# Fitting a nanobody to a helix and a strand of cytidine deaminase

How does a protein grip a surface that offers so little to hold? That was the problem at this site on a bacterial cytidine deaminase, where an alanine-rich helix lay beside a short strand. Small and oily side chains needed close cover, while charged groups and exposed backbone needed polar partners to replace the water that binding would remove.

The target sequence: MTDFDKQALLDAASAARGSAYAPYSKFRVGAALLARDGRVFLGANVENAAYGSTICAERVALPAAVVAGARDFVALAVVGDGDGPVTPCGACRQVLFEFCPQLIVLAGGADGSSRRYLLGADLLPDGFGPIRLNEGQ

The starting nanobody: EVQLVESGGGVVQPGGSLRLSCAASGSISGIISWYWYRQAAGIERELIATILGDGDTNYVDSVKGRFTISRDNSENTMYLQMNSLRAEDTGLYYCAALVRRGDFGIFYWGQGTLVTVSS

Co-folded model of the target and the binder:
């Protein structure tokens, strides 16, 4: 069974916000990254007093998945505090694109709203990845 | 493998109370989070309550103050105490759990228990 429940993944991302360290912005973000084999990797933002060292929720979840041997991903849910869907930042879009240009991205808000995107088609069109690098860059 | 089984559903009058249980069995090393969902006829399943492994809880506005989620980690069982029930609370109530597997989680789902609120 390879179907996944989109709402369950959003709910897991929403719950993961409770693990965030966000004392500076007061804005928590949770992430749930689903691998094709059914494993779910959670993340939450970890802020830093040196703001450039802040790690987004997606960049907590993705490296954990890679280190655990997962390289084939289906979907990512990202949920932030506040109303309306929260989408990954540009750096997170690029990091995710490296592994799965076809990734389904479910962006949610604390108000329960959500929107579905395809990473490559909607969020990072004409993205740079291993295929383009190998084609002579 | 893990199975989740809900119980405690039934017919109740408006203003009444019910207590739902969700028992997890099988190979359980830990539960990252527990979820209660409900589904009224013809409507998408909605999350109504969450409890994390550390005990933190969250509720949607429509049940806040009326429903209480809790768990017993030693018995791998989650509960939903539903008070002040209304007709619009009628539906199938599902539990779900994100069960820990080393460095990741796996979702498991129950089959649902029916709650009917009618006079």
């Amino acid at each position: 069974m390879t179907d996944f429940d989109k709402q369950a993944l959003l709910d897991a991302a929403s719950a993961a916000r409770g693990s965030a360290y966000a004392p500076y912005s007061k804005f928590r973000v949770g992430a749930a990254l689903l691998a094709r084999d059914g494993r779910v990797f959670l993340g939450a933002n970890v802020e830093n007093a040196a703001y450039g060292s802040t790690i987004c929720a997606e960049r907590v979840a993705l490296p954990a998945a890679v280190v655990a041997g997962a390289r084939d991903f289906v979907a990512l849910a990202v949920v932030g505090d506040g109303d309306g869907p929260v989408t990954p930042c540009g750096a997170c879009r690029q990091v995710l694109f490296e592994f799965c240009p076809q990734l389904i991205v479910l962006a949610g808000g604390a108000d329960g709203s959500s929107r579905r995107y395809l990473l490559g088609a909607d969020l990072l069109p004409d993205g740079f990845g291993p295929i383009r690098l190998n084609e002579g860059q | 493998e893990v199975q989740l089984v809900e119980s405690g559903g039934g017919v109740v009058q408006p203003g009444g109370s019910l207590r739902l249980s969700c028992a997890a069995s099988g190979s359980i090393s830990g539960i990252i989070s527990w979820y209660w969902y409900r589904q009224a006829a013809g409507i998408e399943r909605e999350l109504i309550a969450t409890i994390l492994g550390d005990g933190d809880t969250n509720y949607v506005d429509s049940v806040k103050g009326r429903f209480t989620i809790s768990r017993d980690n030693s018995e791998n069982t989650m509960y939903l105490q539903m008070n002040s029930l209304r007709a619009e609370d009628t539906g199938l109530y599902y539990c779900a759990a994100l069960v820990r597997r080393g460095d990741f989680g796996i979702f498991y789902w129950g089959q649902g228990t029916l709650v009917t609120v009618s006079s």

All the structures and binding effects here were computed, not measured, and may be mistaken. Residues are numbered sequentially along each chain, without an antibody scheme.

In the starting model, the binder's CDR3 loop lay along the target strand, with binder G105 making a backbone-to-backbone hydrogen bond to target V40. Over on the helix, binder Y35, Y37 and L47 gathered around target D11, and binder R45 formed a salt bridge with target D5 nearby. A script chose the changes, making each variant from the best design so far, the current lead.

## 1. Y35W

We begin in CDR1, where Y35W was predicted to boost binding. The tyrosine had rested against D11 on the target helix, and the tryptophan did the same. Its larger ring may have covered the helix more fully, but the contacts alone did not explain the gain. This variant became the current lead.

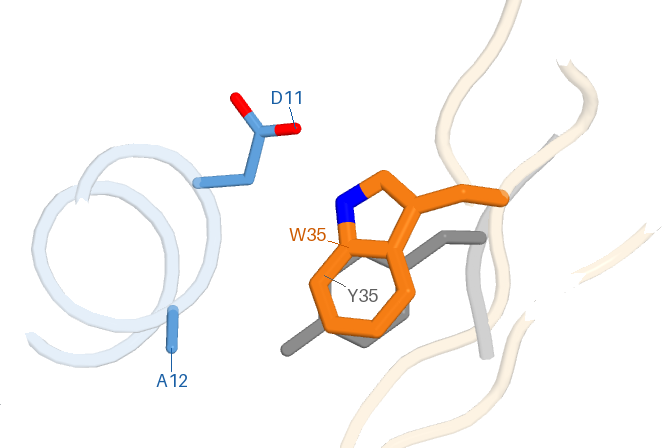
Y35W beside target D11 and A12, with the old side chain in gray, the new one in orange and target residues in blue. Throughout, dashed lines are the polar contacts of just the one model drawn; some don't hold up in repeat predictions, and the text doesn't count them.

## 2. F104L

In CDR3, the predicted effect of F104L was strongly negative. The phenylalanine had lain against R39 and F41 of the target strand; with leucine, the binder could not be placed reliably. A flat ring can stack against both an arginine and another ring, which a branched aliphatic chain probably could not imitate. The current lead kept F104.

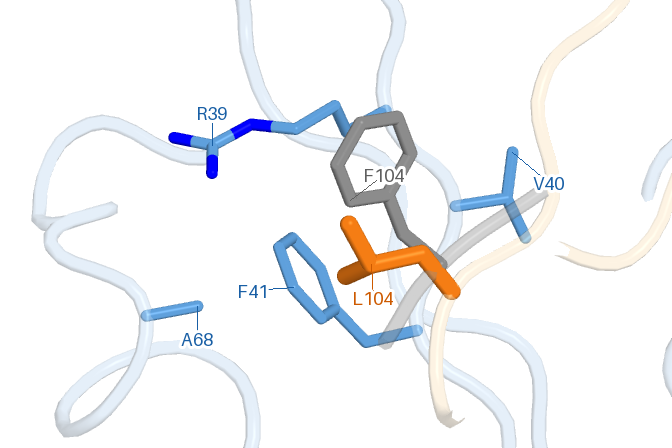
F104L with target R39, V40, F41 and A68.

## 3. W35Y and F104L

Pairing W35Y with F104L ranked far worse than the current lead. No dependable complex emerged to show what became of the contacts with target D11, R39 and F41. This variant undid the earlier gain and repeated a change that had been damaging alone, so both probably contributed. Neither was kept.

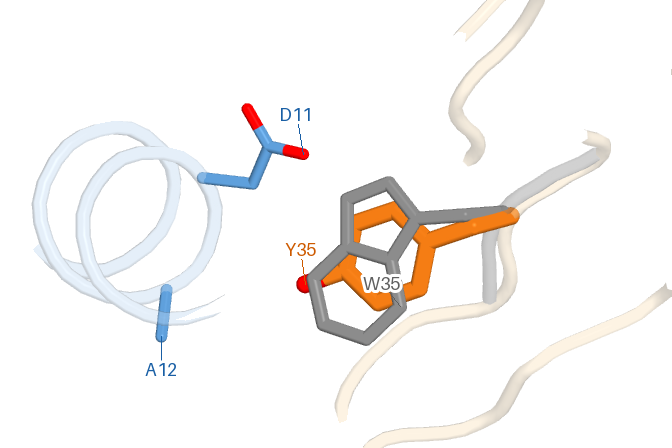
W35Y near target D11 and A12, with the variant laid onto the earlier design's pose.

## 4. F104I and F107I

Two isoleucines in CDR3, F104I and F107I, were predicted to destabilize the complex severely. Binder F107 had bridged the halves of the site, touching target A8 and L9 on the helix and V40 on the strand, while binder F104 had covered target R39 and F41. Without these rings, the binding position was uncertain. Lost reach and flat surface were plausible causes, though the blame could not be divided. Both phenylalanines stayed.

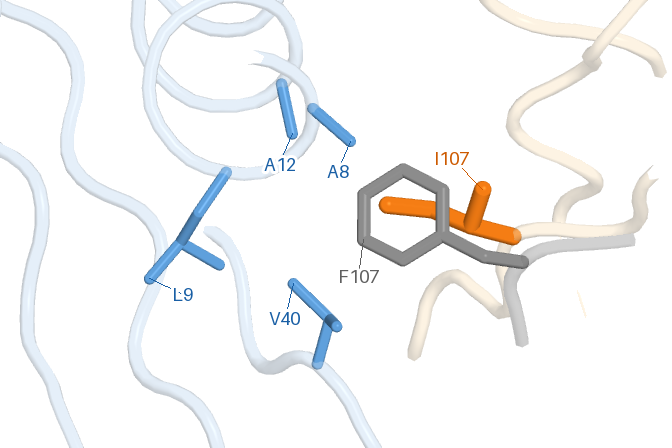
F107I among target A8, L9, A12 and V40.

## 5. L52A, F104L and F107K

Together, L52A, F104L and F107K were predicted to diminish binding greatly, and the model found no convincing arrangement. Alanine shortened a CDR2 side chain that had touched target A15, and lysine brought a charge to the nonpolar patch of target A8, L9 and V40. Either might have hurt, but F104L alone had already produced a large loss. The current lead stood.

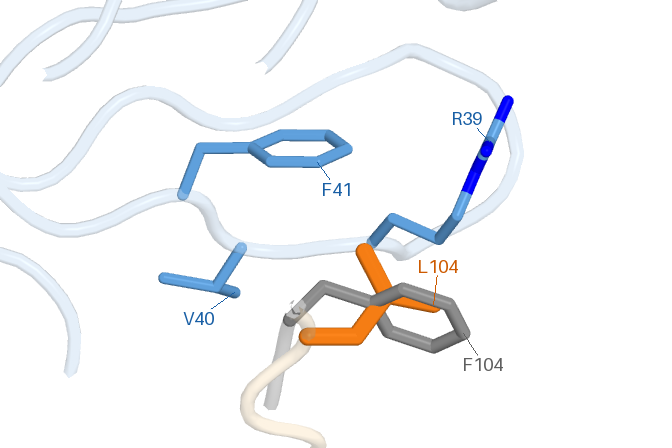
F104L beside target R39, V40 and F41, with the variant superimposed on the earlier design's pose.

## 6. L98I

What about exchanging a residue for its isomer? L98I, in CDR3, ranked far worse. The leucine had sat against target V40, whereas the isoleucine variant had no well-defined place on the target. The two are equal in size and similarly oily, so shape was the likely issue: isoleucine branches right beside the backbone. L98 was retained.

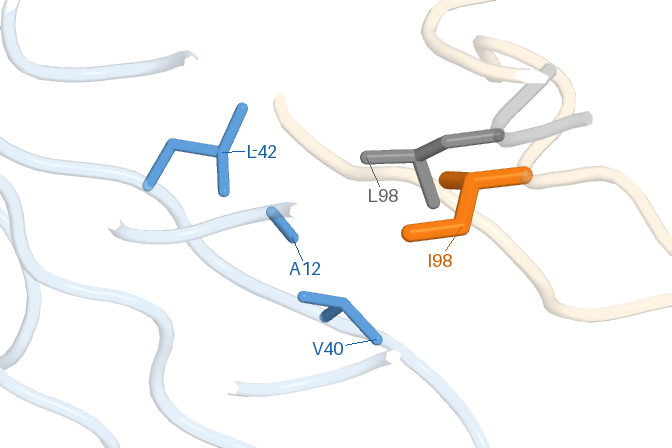
L98I with target A12, V40 and L42.

## 7. F104Y and G105Y

The neighboring CDR3 changes F104Y and G105Y were predicted to stabilize the complex. Binder Y104 preserved the ring contacts with target R39 and F41. Binder Y105 kept the backbone hydrogen bond to target V40 and also reached target L42, which the glycine had left untouched. That added nonpolar contact was an appealing explanation, although neither change was tested alone. Both went forward into the current lead.

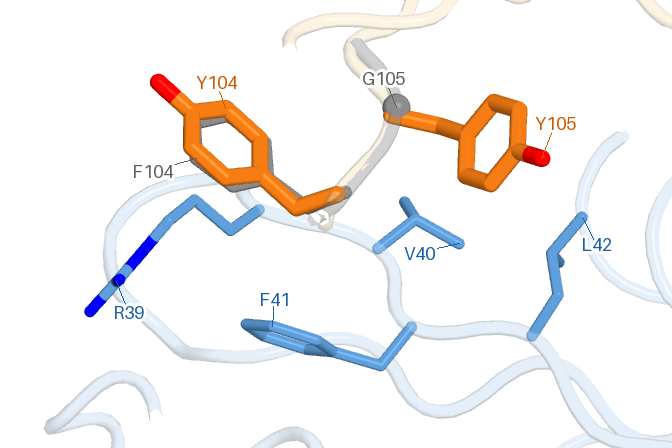
F104Y and G105Y along target R39, V40, F41 and L42.

## 8. L52Y, L98I and Y105D

For L52Y, L98I and Y105D, the predicted effect was sharply negative. In the current lead, binder L52 met target D11 and A15, binder L98 met target A12 and V40, and binder Y105 covered target L42. The variant gave no trustworthy structure for comparison. Aspartate seemed a poor neighbor for a leucine, but L98I might have accounted for the loss by itself. All three were dropped.

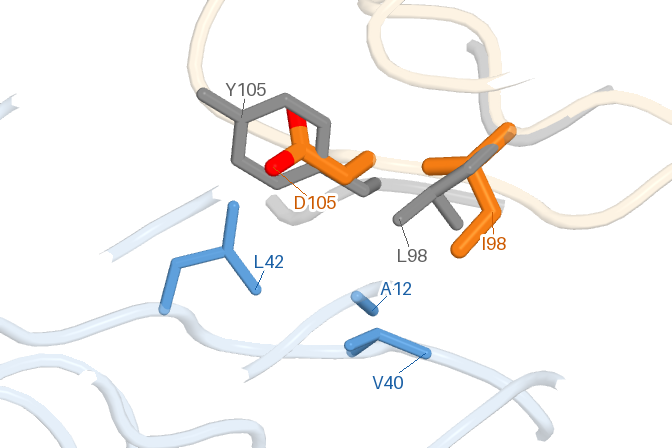
Y105D and L98I near target A12, V40 and L42, shown on the earlier design's pose.

## 9. Y104L and F107W

Combining Y104L with F107W was predicted to diminish binding substantially, leaving the binder's orientation unresolved. Leucine again removed the ring facing target R39 and F41. Tryptophan might have crowded the space by target A8, L9 and V40, but with that leucine present, its own effect was unreadable. The current lead was unchanged.

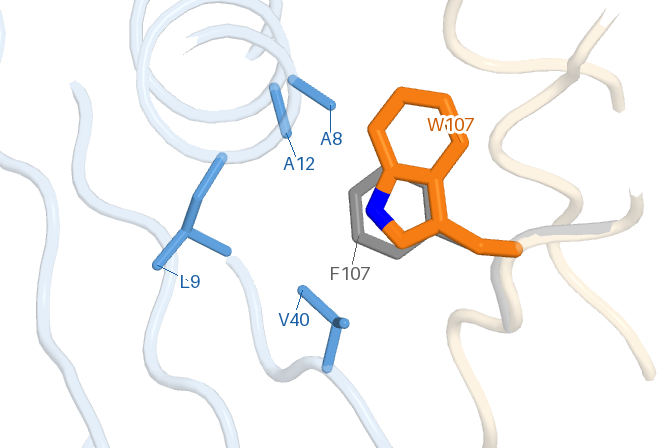
F107W by target A8, L9, A12 and V40, with the variant overlaid on the earlier design's pose.

## 10. L52H, D103F and Y105L

The variant carrying L52H, D103F and Y105L ranked far worse and was set aside. Histidine made the contact with target D11 and A15 more polar, phenylalanine replaced a CDR3 aspartate that had only grazed target F41 and A68, and leucine took away the ring over target L42. With simultaneous changes and no reliable bound structure, the cause remained open.

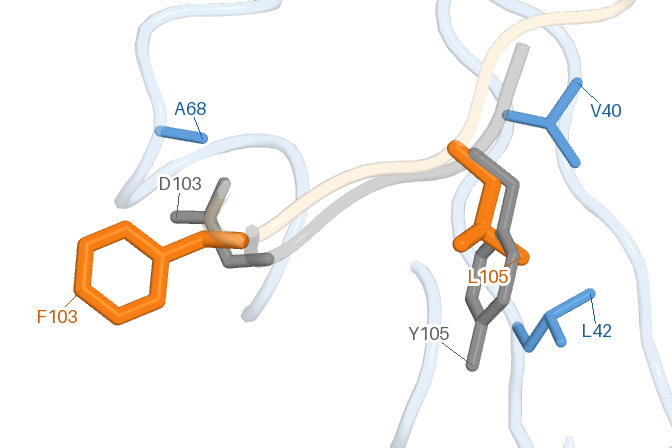
Y105L and D103F with target V40, L42 and A68.

## 11. S33T, W35Y and L52V

Across CDR1 and CDR2, S33T, W35Y and L52V were predicted to destabilize the complex greatly. All three positions faced the target helix. In the current lead, binder S33 brushed target D11 and A15, binder L52 pressed against both, and binder W35 by now touched target A8 and D11 and hydrogen-bonded to the latter. The variant could not be positioned with confidence, perhaps because this face no longer matched the helix. It was discarded.

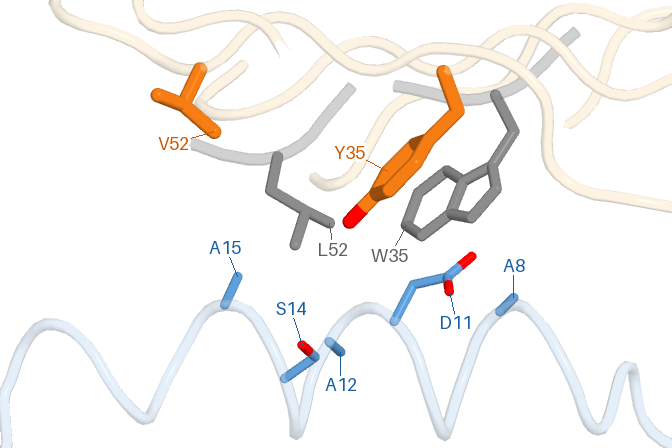
W35Y and L52V facing target A8, D11, A12, S14 and A15.

## 12. W35Y

On its own, W35Y had a strongly negative predicted effect. Tyrosine still touched target A8 and D11, but the hydrogen bond to D11 disappeared, as did the salt bridge between binder R45 and target D5. Both side chains can donate a hydrogen bond, so the difference was probably geometric, with the indole NH better placed for the carboxylate. The reversion could also have explained the preceding result. W35 stayed.

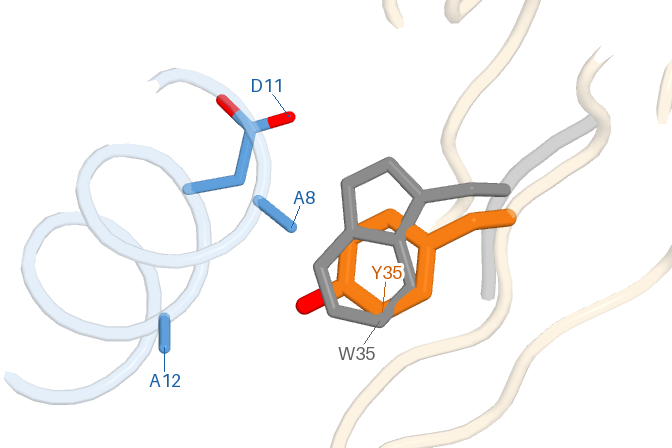
W35Y against target A8, D11 and A12.

## 13. Y105I

Back in CDR3, Y105I was predicted to diminish binding sharply. The tyrosine had combined a backbone bond to target V40 with cover for target L42; isoleucine yielded no credible placement. Lost cover was an incomplete explanation, because glycine had been tolerated here. Branching next to the backbone may instead have disturbed the loop's approach to the strand. The current lead kept Y105.

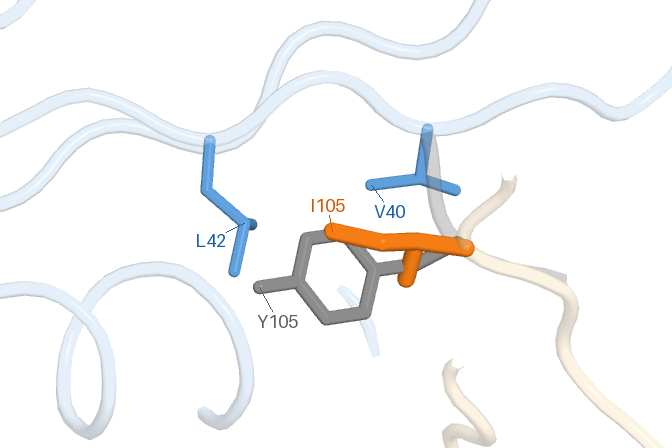
Y105I beside target V40 and L42, shown on the earlier design's pose.

## 14. S33A, G53S and I106R

With S33A, G53S and I106R, the design ranked far better. In CDR1, binder A33 gave up the serine's light touch on the helix, while in CDR2, binder S53 gained a faint contact with target A15. In CDR3, binder I106 had leaned on target R39, whereas R106 hydrogen-bonded to the backbone of target D37.

Arginine's long reach and hydrogen-bond donors suit an exposed loop backbone, so that bond may have helped, but no variant isolated it. The gain came despite loss of the salt bridge from binder R45 to target D5, suggesting that this pair was dispensable. All three changes entered the current lead.

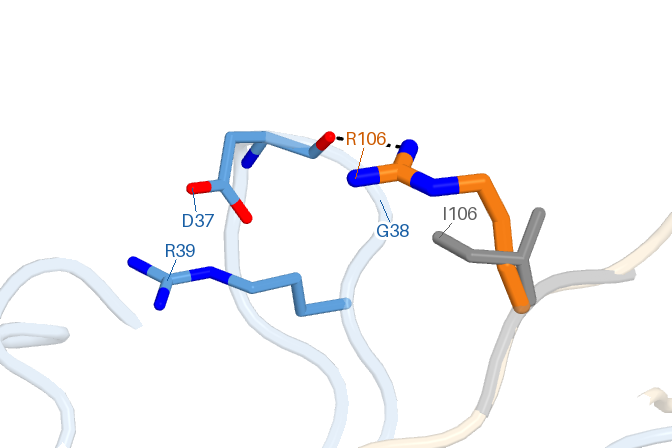
I106R alongside target D37, G38 and R39.

## 15. W35V, L52F and R106H

The predicted effect of W35V, L52F and R106H was heavily negative, and the binding geometry became uncertain. Valine could not supply tryptophan's hydrogen bond to target D11. Phenylalanine added bulk where leucine had fitted against target D11, S14 and A15, and histidine may have been too short to reach the backbone of target D37. Any of these could have mattered, and none was adopted.

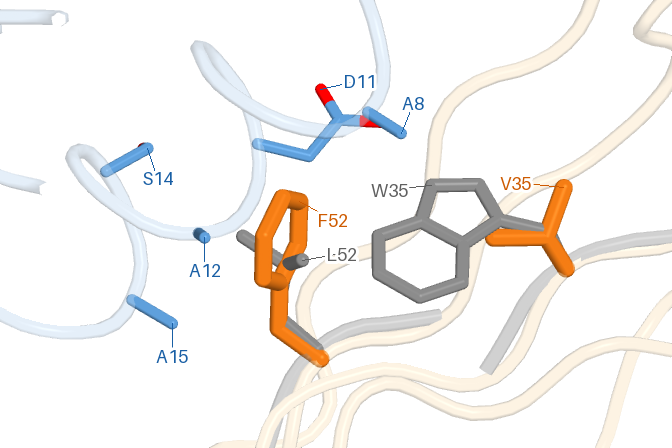
L52F and W35V near target A8, D11, A12, S14 and A15, overlaid on the earlier design's pose.

## 16. I32F

Enlarging a CDR1 residue with I32F left predicted binding about the same. The isoleucine had touched target A15, and the ring extended to target A16 and L42 as well. Its neighbors rearranged, however. Binder W35 traded target A8 for A12 and lost its hydrogen bond to target D11, while binder Y37 switched its hydrogen bond from target D5 to D11. The gains and losses may have canceled, and the current lead kept I32.

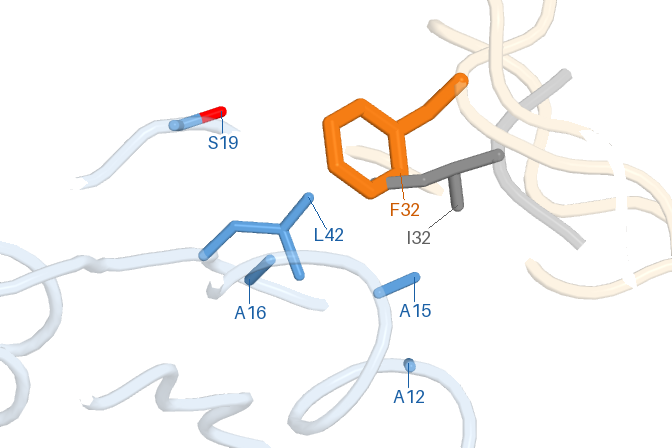
I32F with target A12, A15, A16, S19 and L42.

## 17. L98H

L98H was predicted to destabilize the complex severely. The binder's leucine had nestled against target A12 and V40, where helix and strand met, and histidine left no clear binding mode. Those nonpolar side chains offered no partner for a polar ring. Taken with the isoleucine result, this suggested a need for both oiliness and a particular shape. L98 remained.

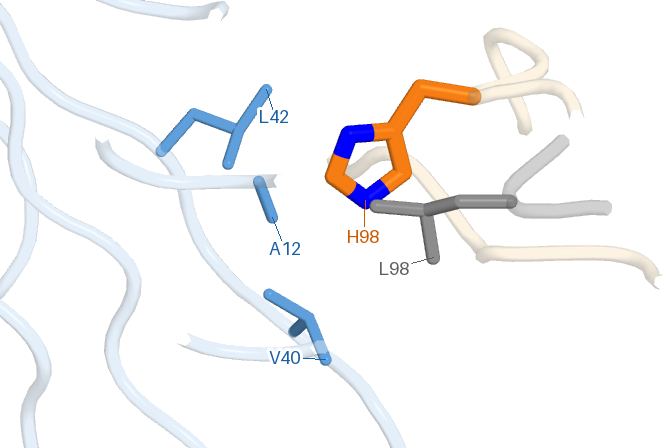
L98H next to target A12, V40 and L42.

## 18. S53T, D103Q and Y104F

The predicted effect of S53T, D103Q and Y104F was roughly neutral. Binder T53 lost the faint contact with target A15, binder Q103 skimmed target F41 but no longer A68, and binder F104 held the same contacts with target R39 and F41. Binder R106 also came close to the like-charged target R39. Unless opposing effects were hidden here, the ring at binder position 104 mattered more than its hydroxyl. The current lead stayed in place.

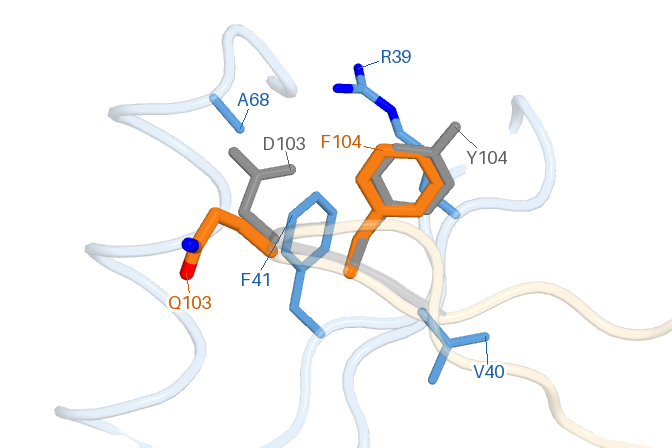
Y104F and D103Q with target R39, V40, F41 and A68.

## What the target asked of a binder

The best design overall was variant 14, which ranked far better than the start and had a confidently predicted interface. It carried S33A, Y35W, G53S, F104Y, G105Y and I106R.

Its sequence: EVQLVESGGGVVQPGGSLRLSCAASGSISGIIAWWWYRQAAGIERELIATILSDGDTNYVDSVKGRFTISRDNSENTMYLQMNSLRAEDTGLYYCAALVRRGDYYRFYWGQGTLVTVSS

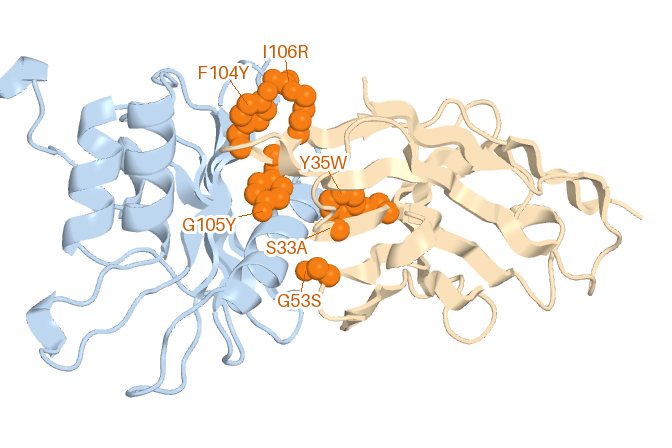
The whole final complex, with the target in pale blue, the binder in pale orange and the side chains that differ from the start as orange spheres.

Along the target strand, the predictions favored an aromatic ring, phenylalanine or tyrosine, at binder position 104 against target R39 and F41. At binder position 105, they favored a backbone bond to target V40, with tyrosine adding cover for target L42. Binder R106, reaching the backbone of target D37, was favored in company with binder A33 and S53.

Along the helix, the clearest preference was for tryptophan at binder position 35, covering target A8 and donating a hydrogen bond to target D11. Between helix and strand, the predictions favored binder L98 against target A12 and V40. Binder L52 and F107 completed the nonpolar surface, though the case for them was weaker because they were never changed alone.

In the binder, the predictions argued against aliphatic replacements at 104, smaller side chains at 35, isoleucine at 98 or 105, and histidine at 98. Extra contact alone, as at position 32, brought no clear benefit. They favored flat rings over the strand, a closely fitting leucine in the seam, and hydrogen-bond donors placed within reach of their partners.